# Antibody interface mutations against a Pseudomonadota cupin domain-containing protein

Target sequence: MPIKLEITIPPHTALPWHQHPVPNTAYVVSGELTVEDRLSGKSLKVSAGQAFAESVNASHRGVTGDKEAVVIVTYSGVEEIPLSIPDKGEKAEFEHIK

Starting antibody Fv: VH: QVQLVQSGAEVKKPGSSVKVSCKASGGTLRKSVVSWVRQAPGQGLEWMGWIVPILGMANYAQKFQGRVIITADESSNTAYMELNSLKSEDTAVYYCAKPSRNPDDPTIKLPGLALEIWGQGTMVTVSS VL: DIVLTQTPLSLPVSLGDQASISCRSSQSLLHSNGNNYLHWYLQKPGQSPKLLIYKASNRASGVPDRFSGSGSGTDFTLKISRVEAEDLGVYFCSQDAYSFTRTFGAGTKLELK

The two are predicted to dock like this:
Amino acid sequence: MPIKLEITIPPHTALPWHQHPVPNTAYVVSGELTVEDRLSGKSLKVSAGQAFAESVNASHRGVTGDKEAVVIVTYSGVEEIPLSIPDKGEKAEFEHIK
Amino acid sequence: QVQLVQSGAEVKKPGSSVKVSCKASGGTLRKSVVSWVRQAPGQGLEWMGWIVPILGMANYAQKFQGRVIITADESSNTAYMELNSLKSEDTAVYYCAKPSRNPDDPTIKLPGLALEIWGQGTMVTVSS
Amino acid sequence: DIVLTQTPLSLPVSLGDQASISCRSSQSLLHSNGNNYLHWYLQKPGQSPKLLIYKASNRASGVPDRFSGSGSGTDFTLKISRVEAEDLGVYFCSQDAYSFTRTFGAGTKLELK
Repeated sequence: MPIKLEITIPPHTALPWHQHPVPNTAYVVSGELTVEDRLSGKSLKVSAGQAFAESVNASHRGVTGDKEAVVIVTYSGVEEIPLSIPDKGEKAEFEHIK
Repeated sequence: QVQLVQSGAEVKKPGSSVKVSCKASGGTLRKSVVSWVRQAPGQGLEWMGWIVPILGMANYAQKFQGRVIITADESSNTAYMELNSLKSEDTAVYYCAKPSRNPDDPTIKLPGLALEIWGQGTMVTVSS
Repeated sequence: DIVLTQTPLSLPVSLGDQASISCRSSQSLLHSNGNNYLHWYLQKPGQSPKLLIYKASNRASGVPDRFSGSGSGTDFTLKISRVEAEDLGVYFCSQDAYSFTRTFGAGTKLELK
């Protein structure tokens, strides 16, 4: 049973580094989101109207630039498995960045 | 109607920790966003953070980062707020609160849902 | 952080008066979906806060129609057309325009002259 989360992210903000044990998809409703991969250092810009599949079991985060982003994430979770796992030592707060 | 019932008043010494519980009845917390808000005597309301239990996702106000841990136990339908390294200025009433949820809406929305349902509050007194 | 400034901080009234409370935000609370994410709460002595108005102008269930909210962007107003004894207490505005923070105004105490 899919779970949908609508998130509004302010400008200049990074979500915590995290990973997913199951696949999910994200759709950018408005604004722009840069998805950063922790190990490779590679990133992908996703603009409004675009969707992307988040990597399974690979640590990543979303980052905004000068504009807010509104994102809808659809989780294809199973009931007994966490849908999002923060990296060890990661704080559960959004970081303000420049 | 969802109701939130909190654990009882506590008296704590400086440097210790407190863990306040918030049990829901009449509905599940699982797909809710549960916030914690405190109020020192004679003062205003101060938001501490929230949790989305089904996601295990929590976020904290900057002031409390590093001292607060917000968790949830789906099996007991209970959210928890733990505040560590207590100081006298942490003396306050601690509330849990959540929006109403439309059970037909599959989407959890983080912004824009006013806190309609409040627990009764838990007085935590920090004194020597 | 978004700062909410309420005025006045204390509002002495007689029963039957009109009352008006202002909340000004340091940043726009107008979401890209067209909603203003500013809410009003009343806290009576010894009680938990109670939601009065959500999204600037919508009355919560069971709230009398003498309460009304207005405003957009950065400037918001709560009005009480005829104050009753049960309306006395502290009024807070609150915002949650983004997913990870909420803030409250300092409160306005509505009290008898």

The site on this cupin domain-containing protein centers on the strand from Ile3 to Ile9. Heavy chain (HC) CDR-H3 pairs with its backbone at Lys4 and Glu6, and light chain (LC) CDR-L3 at Thr8. CDR-H2 covers Leu5, Tyr75 and Leu83, while the LC also reaches Pro10, Glu68 and Phe94.

Antibody residues are marked HC or LC and numbered sequentially along each chain; unmarked residues are the target's. Each variant is compared with the parent sequence, the best design up to that point. All structures and outcomes are computed, and none has been measured.

## 1. HC L110W + P111A

HC Leu110 rests against Leu5 and hydrogen-bonds to the Glu6 backbone, while HC Pro111 touches Thr8. The prediction places this variant below the parent sequence. No reliable pose emerges; the bulky indole may obstruct strand pairing, though the mutations are not separated.

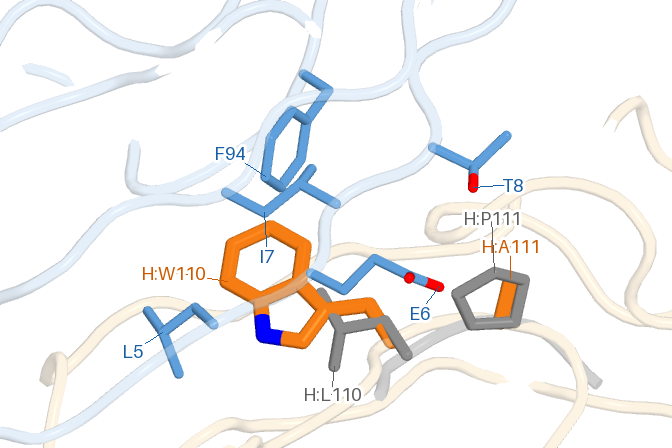
HC L110W + P111A near Leu5, Glu6 and Thr8, with old side chains gray, new ones orange and target residues blue. Only one of the repeated predictions is pictured each time, with dashes for its possible hydrogen bonds; a bond that most other predictions lack is treated as absent in the text.

## 2. HC I108P + LC F100W

HC Ile108 pairs with the Lys4 and Glu6 backbone and contacts Leu5; LC Phe100 meets Pro10, Thr13 and Phe94. Predicted binding drops sharply, and the complex cannot be modeled with confidence. Proline lacks the amide hydrogen used in strand pairing, a plausible cause, although tryptophan may also fit poorly.

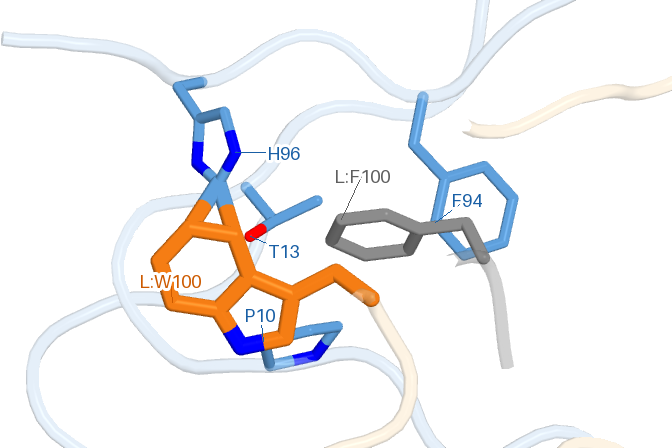
LC F100W with Pro10, Thr13, Phe94 and His96.

## 3. HC I108S + L110D

Both original side chains lie against Leu5, their backbones paired with the target strand. As modeled, the substitutions appear to impair binding severely. The pose is uncertain, but small polar and charged groups would be poor cover for a hydrophobic leucine.

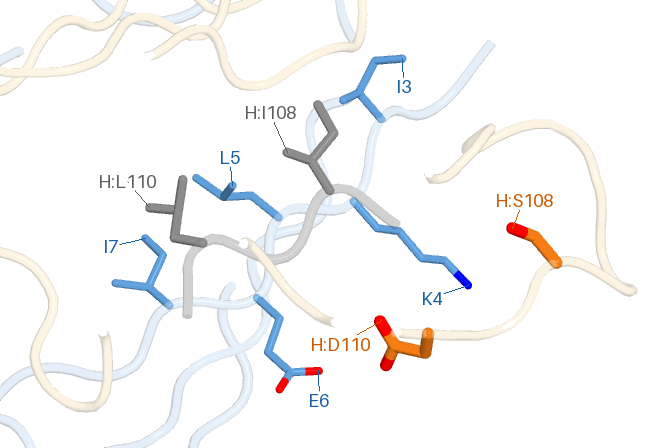
HC I108S + L110D laid onto the parent pose, beside Ile3 through Ile7.

## 4. HC P106N + K109R

HC Pro106 only grazes Lys4, and HC Lys109 lies against Glu6. Were the binder to take on both mutations, the expected result would be improved binding, so this becomes the parent sequence. HC Asn106 contacts Met1 and Ile3 and hydrogen-bonds to the Lys4 backbone, HC Arg109 forms a salt bridge with Glu6, and LC Phe100 gains Leu15. Extended strand pairing and charge complementarity could each contribute.

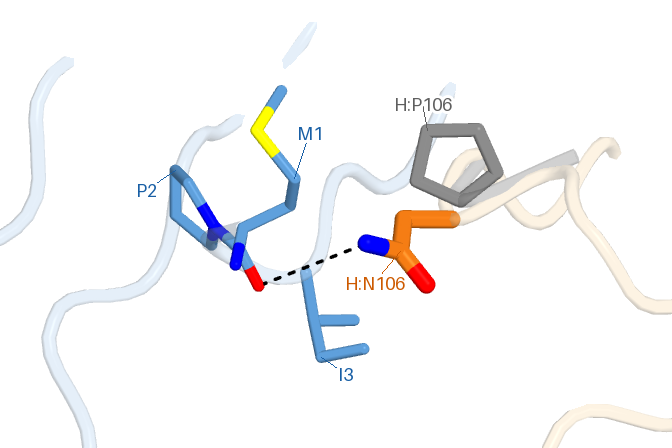
HC P106N with Met1, Pro2 and Ile3.

## 5. HC L55F + N59D

HC Leu55 sits among Leu5, Tyr75 and Leu83, while HC Asn59 skims Ala92, Glu93 and Phe94. This variant is predicted to show weaker binding than the parent sequence. Both positions keep their partners, but HC Met57 loses Leu5, HC Tyr60 loses Ala92, and HC Gln62 loses Glu93. The ring may displace the loop, or the aspartate may repel Glu93.

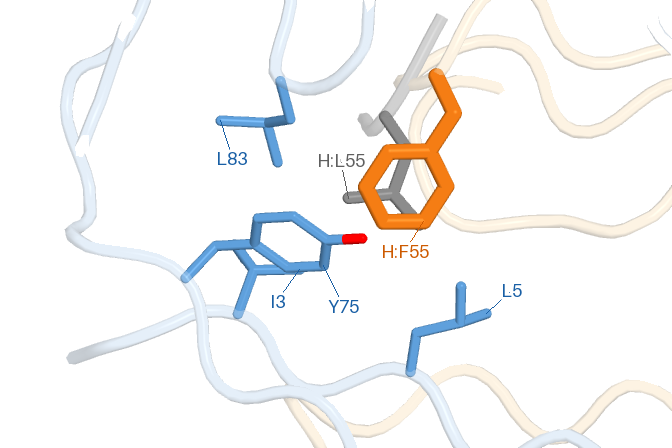
HC L55F with Ile3, Leu5, Tyr75 and Leu83.

## 6. HC A58T + L113Q

HC Ala58 brushes Ala92, and HC Leu113 has no lasting target contact. The modeled complex is likely tighter than that of the parent sequence, and both mutations are carried forward. Neither adds a contact, and HC Tyr60 loses Ala92, so the contacts do not explain the gain.

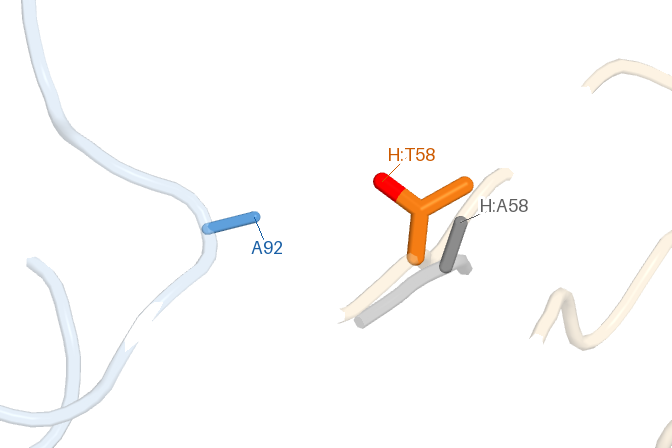
HC A58T beside Ala92.

## 7. HC P111I + LC S32A

HC Pro111 touches Thr8, and LC Ser32 hydrogen-bonds to Ser30 and Glu68. The calculation ranks this variant below the parent sequence. HC Ile111 keeps Thr8, but LC Ala32 retains only its backbone bond to Glu68. HC Leu110 also loses its pairing with Glu6, and LC contacts with Val70 and Thr8 diminish. The missing hydroxyl or a shifted CDR-H3 could be responsible.

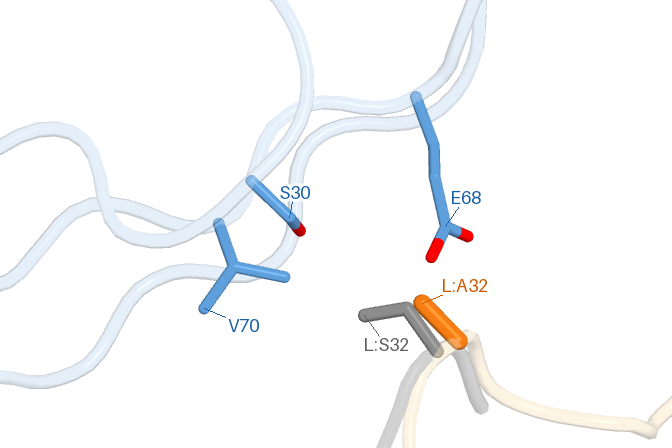
LC S32A with Ser30, Glu68 and Val70.

## 8. HC L55S + N106F

HC Leu55 fills the patch of Leu5, Tyr75 and Leu83, and HC Asn106 bonds to the Lys4 backbone. Computed binding falls steeply. HC Ser55 reaches only Leu83, and HC Phe106 makes just glancing contact with Lys4. Both lost hydrophobic burial and shortened strand pairing are plausible causes.

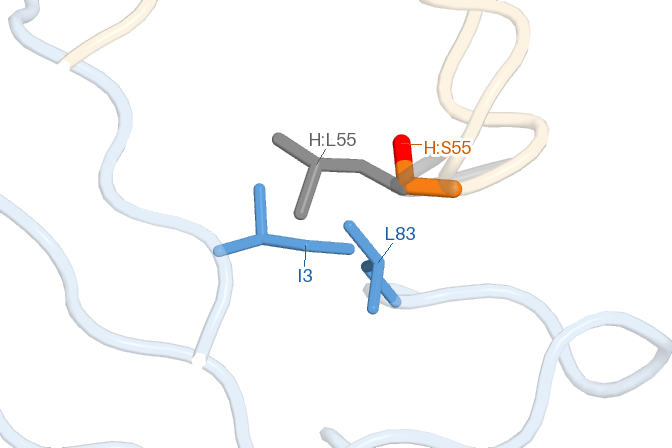
HC L55S with Ile3 and Leu83, the old binder laid onto the new pose.

## 9. HC L55A + LC S32N

Here HC Leu55, on the same patch, changes together with LC Ser32, the partner of Ser30 and Glu68. The pair is predicted to impair binding greatly. HC Ala55 loses Leu5 and Tyr75 and scarcely reaches Leu83, which HC Ile54 now contacts. LC Asn32 keeps Ser30 but not Glu68. As with serine, a short side chain at HC 55 probably leaves the patch underfilled.

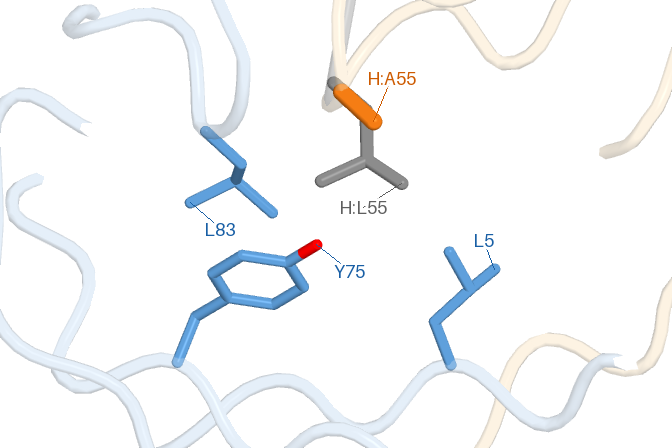
HC L55A with Leu5, Tyr75 and Leu83.

## 10. HC R109Q + LC F100L

HC Arg109 forms a salt bridge with Glu6, and LC Phe100 now lies among Ile7, Ile9, Leu15 and Phe94. Adopting these mutations would bring a large predicted loss of binding. Neutral HC Gln109 hardly meets Glu6, LC Leu100 contacts Pro10, Thr13 and Phe94 without reaching the aliphatic cluster, and LC Ser32 loses Ser30. Lost charge pairing and shallower packing may both matter.

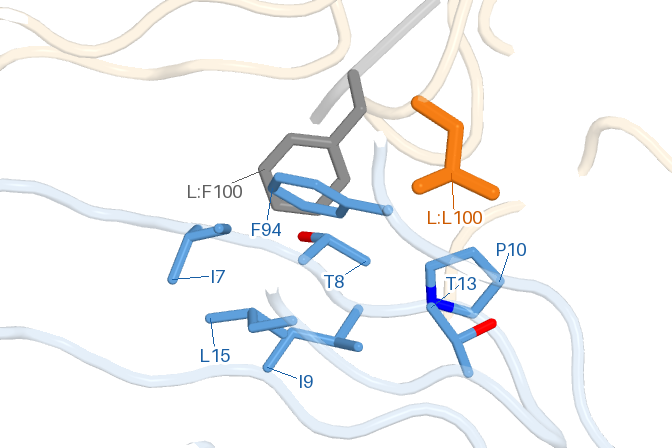
LC F100L with Ile7, Ile9, Pro10, Thr13, Leu15 and Phe94.

## 11. HC R30Y + P111W

HC Arg30 is by now only marginally in contact with Glu79, and HC Pro111 lies against Thr8. Binding is expected to be on par with the parent sequence, which is retained. HC Tyr30 stays peripheral, while HC Trp111 spreads across Glu6, Ile7 and Thr8, and LC His31 loses Val70. There seems to be room for bulk here, without net benefit.

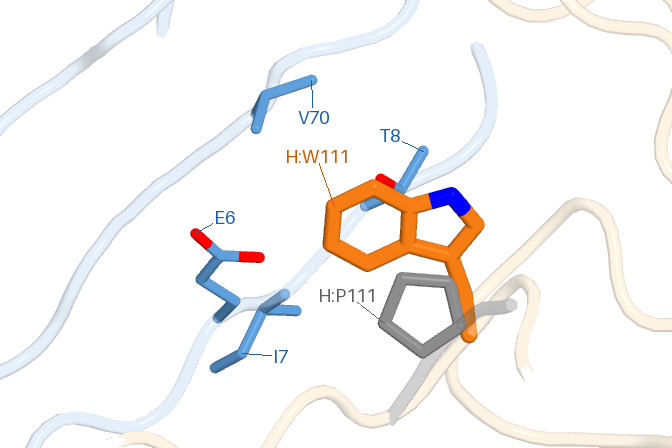
HC P111W with Glu6, Ile7, Thr8 and Val70.

## 12. HC L55F + LC F100A

HC Leu55 covers Leu5, Tyr75 and Leu83, and LC Phe100 covers Ile7, Ile9, Leu15 and Phe94. The predicted complex is likely looser than that of the parent sequence. LC Ala100 touches only Pro10 and Phe94. HC Phe55 keeps its partners, but HC Met57 again loses Leu5, suggesting that the ring crowds its neighbor. Either change could account for the decline.

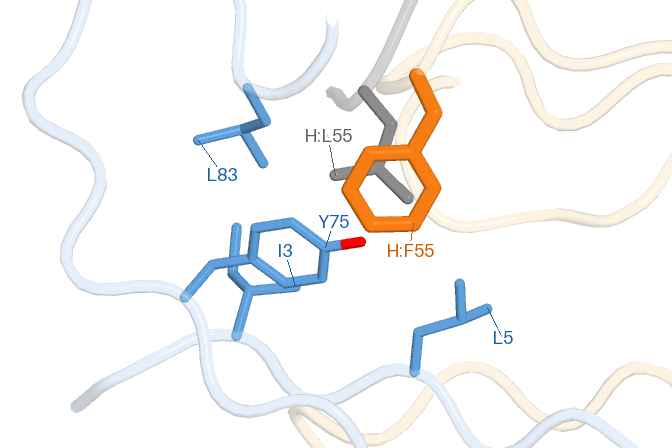
HC L55F with Ile3, Leu5, Tyr75 and Leu83.

## 13. HC I108L + LC S32R

HC Ile108 pairs with the strand and contacts Leu5; LC Ser32 bonds to Ser30 and Glu68. Modeling places this variant far below the parent sequence. HC Leu108 preserves the pairing but loses Leu5. LC Arg32 engages Ser30 and, despite its charge, loses Glu68, while LC His31 loses Val70. The long arginine may push CDR-L1 out of place.

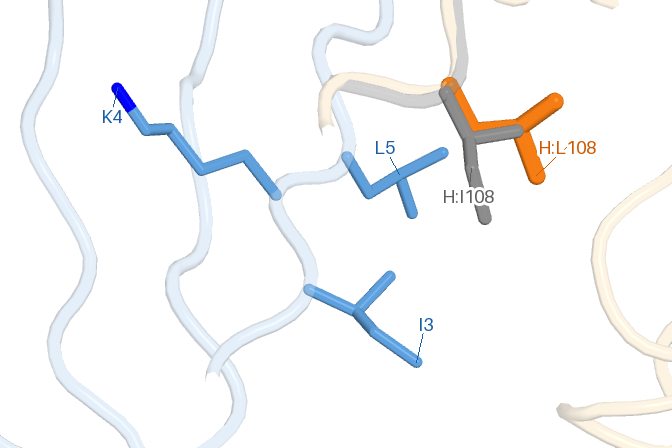
HC I108L with Ile3, Lys4 and Leu5.

## 14. HC P111A + LC A97K

HC Pro111 rests on Thr8, which LC Ala97 only skirts. Predicted binding rises, and this variant becomes the parent sequence. LC Lys97 forms a salt bridge with Glu68, and LC Tyr98 gains a hydrogen bond to it, while LC Ser32 releases it. Since HC Ala111 largely withdraws from Thr8, the new charge pair is the likelier source of the gain, although it is not tested alone.

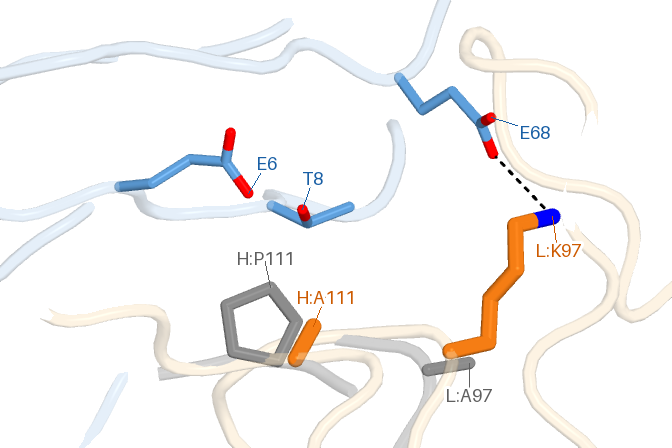
HC P111A + LC A97K with Glu6, Thr8 and Glu68.

## 15. HC A111D + LC Y98L

HC Ala111 sits at the edge of Thr8, while LC Tyr98 spans Thr8, Ile9 and Pro10 and hydrogen-bonds to Glu68. In the model, these mutations appear to weaken binding drastically. HC Asp111 gains hydrogen bonds to Thr8, but LC Leu98 keeps only Pro10. Losing the ring and hydroxyl probably outweighs the new bonds, and a carboxylate near Glu6 may add a penalty.

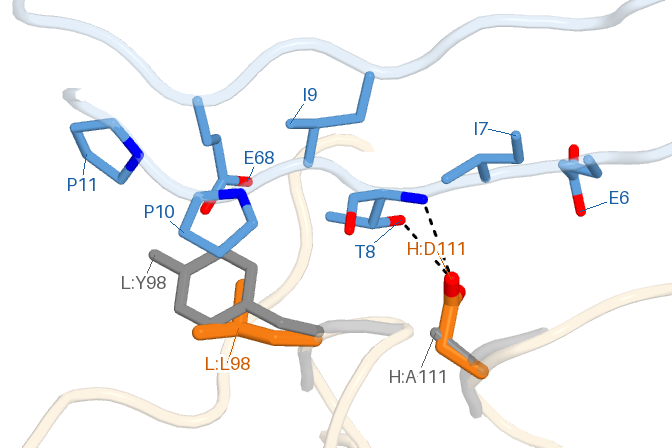
HC A111D + LC Y98L with Glu6 through Pro11 and Glu68.

## 16. HC L55I + LC L30I

HC Leu55 occupies its hydrophobic patch, and LC Leu30 grazes Glu68. Were both to become isoleucine, no real change in binding would be expected, and the parent sequence stands. HC Ile55 keeps Leu5, Tyr75 and Leu83 and adds Ile3, while LC Ile30 makes no persistent contact. The patch apparently accepts either aliphatic isomer.

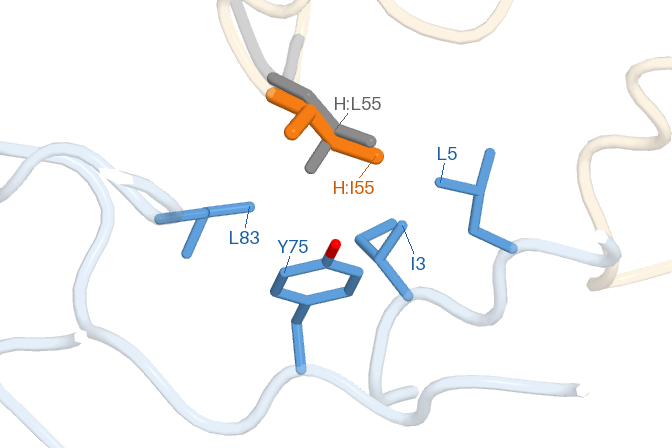
HC L55I with Ile3, Leu5, Tyr75 and Leu83.

## 17. LC Y98A + S99D

LC Tyr98 bridges the Thr8 to Pro10 segment and Glu68, and LC Ser99 hydrogen-bonds to the Thr8 backbone. The predicted binding of this variant is weaker than that of the parent sequence. Both new residues merely brush Pro10. LC Ser32 recovers its bonds to Glu68, which seems insufficient to replace the hold of CDR-L3 on the strand.

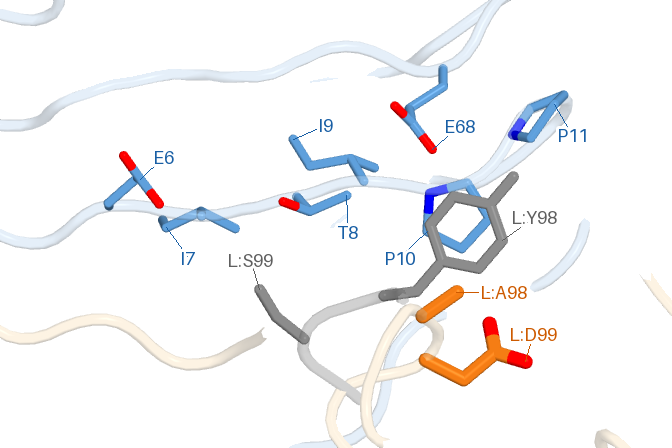
LC Y98A + S99D with Glu6 through Pro11 and Glu68.

## 18. HC I108L + L110M

HC Ile108 and HC Leu110 both contact Leu5 and pair with the target backbone. The computed complex is likely no different in strength, so the parent sequence is kept. Both replacements preserve the pairing and the Leu5 contact. This tolerance suggests that LC S32R was the main liability in variant 13, although the backgrounds differ.

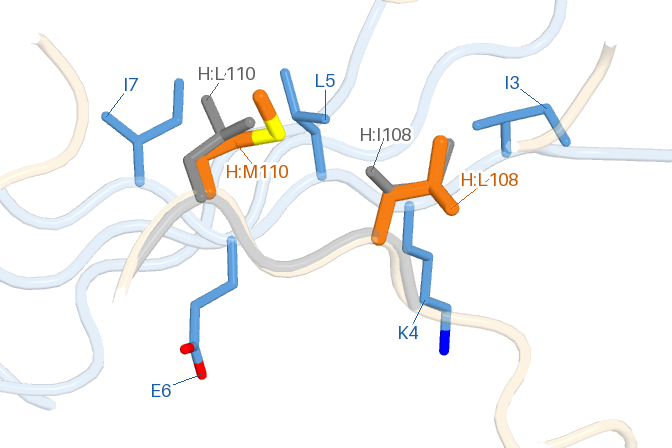
HC I108L + L110M with Ile3 through Ile7.

## The final design and what the target favors

Variant 14 is the best overall, with a confidently modeled interface and far stronger predicted binding than the starting design. It carries HC A58T + P106N + K109R + P111A + L113Q and LC A97K.

Final sequence: VH: QVQLVQSGAEVKKPGSSVKVSCKASGGTLRKSVVSWVRQAPGQGLEWMGWIVPILGMTNYAQKFQGRVIITADESSNTAYMELNSLKSEDTAVYYCAKPSRNPDDNTIRLAGQALEIWGQGTMVTVSS VL: DIVLTQTPLSLPVSLGDQASISCRSSQSLLHSNGNNYLHWYLQKPGQSPKLLIYKASNRASGVPDRFSGSGSGTDFTLKISRVEAEDLGVYFCSQDKYSFTRTFGAGTKLELK

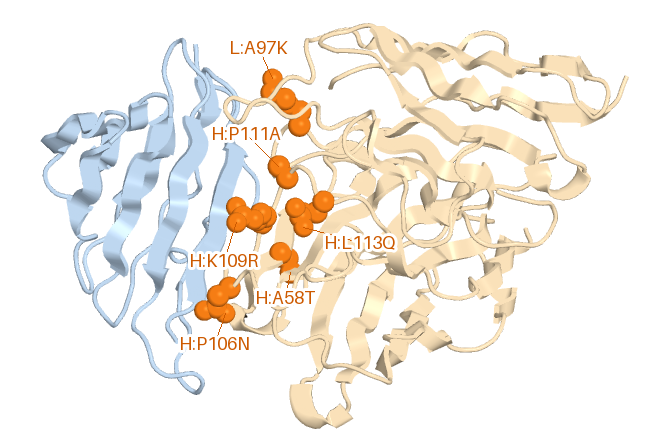
The final complex, with the target pale blue, the binder pale orange and side chains that differ from the start as orange spheres.

The predictions favor a binder that pairs with the target strand through HC 108, HC 110 and LC Ser99, and covers Leu5 with medium-sized hydrophobic side chains at HC 108 and HC 110. Leucine or isoleucine suits HC 55, against Leu5, Tyr75 and Leu83. Phenylalanine at LC 100 fits among Ile7, Ile9, Leu15 and Phe94, and tyrosine at LC 98 links the strand to Glu68. Positive charges at HC 109 and LC 97 complement Glu6 and Glu68.

Because the mutations come in pairs, individual effects remain inferences. HC 111 appears to accept both small and large nonpolar residues, whereas every variant replacing LC Ser32 is predicted to fare worse. The predictions argue against proline, polar or very bulky residues at the strand-pairing positions HC 108 and HC 110, short or aromatic residues at HC 55, smaller side chains at LC 98 and LC 100, and added negative charge near the target's glutamates.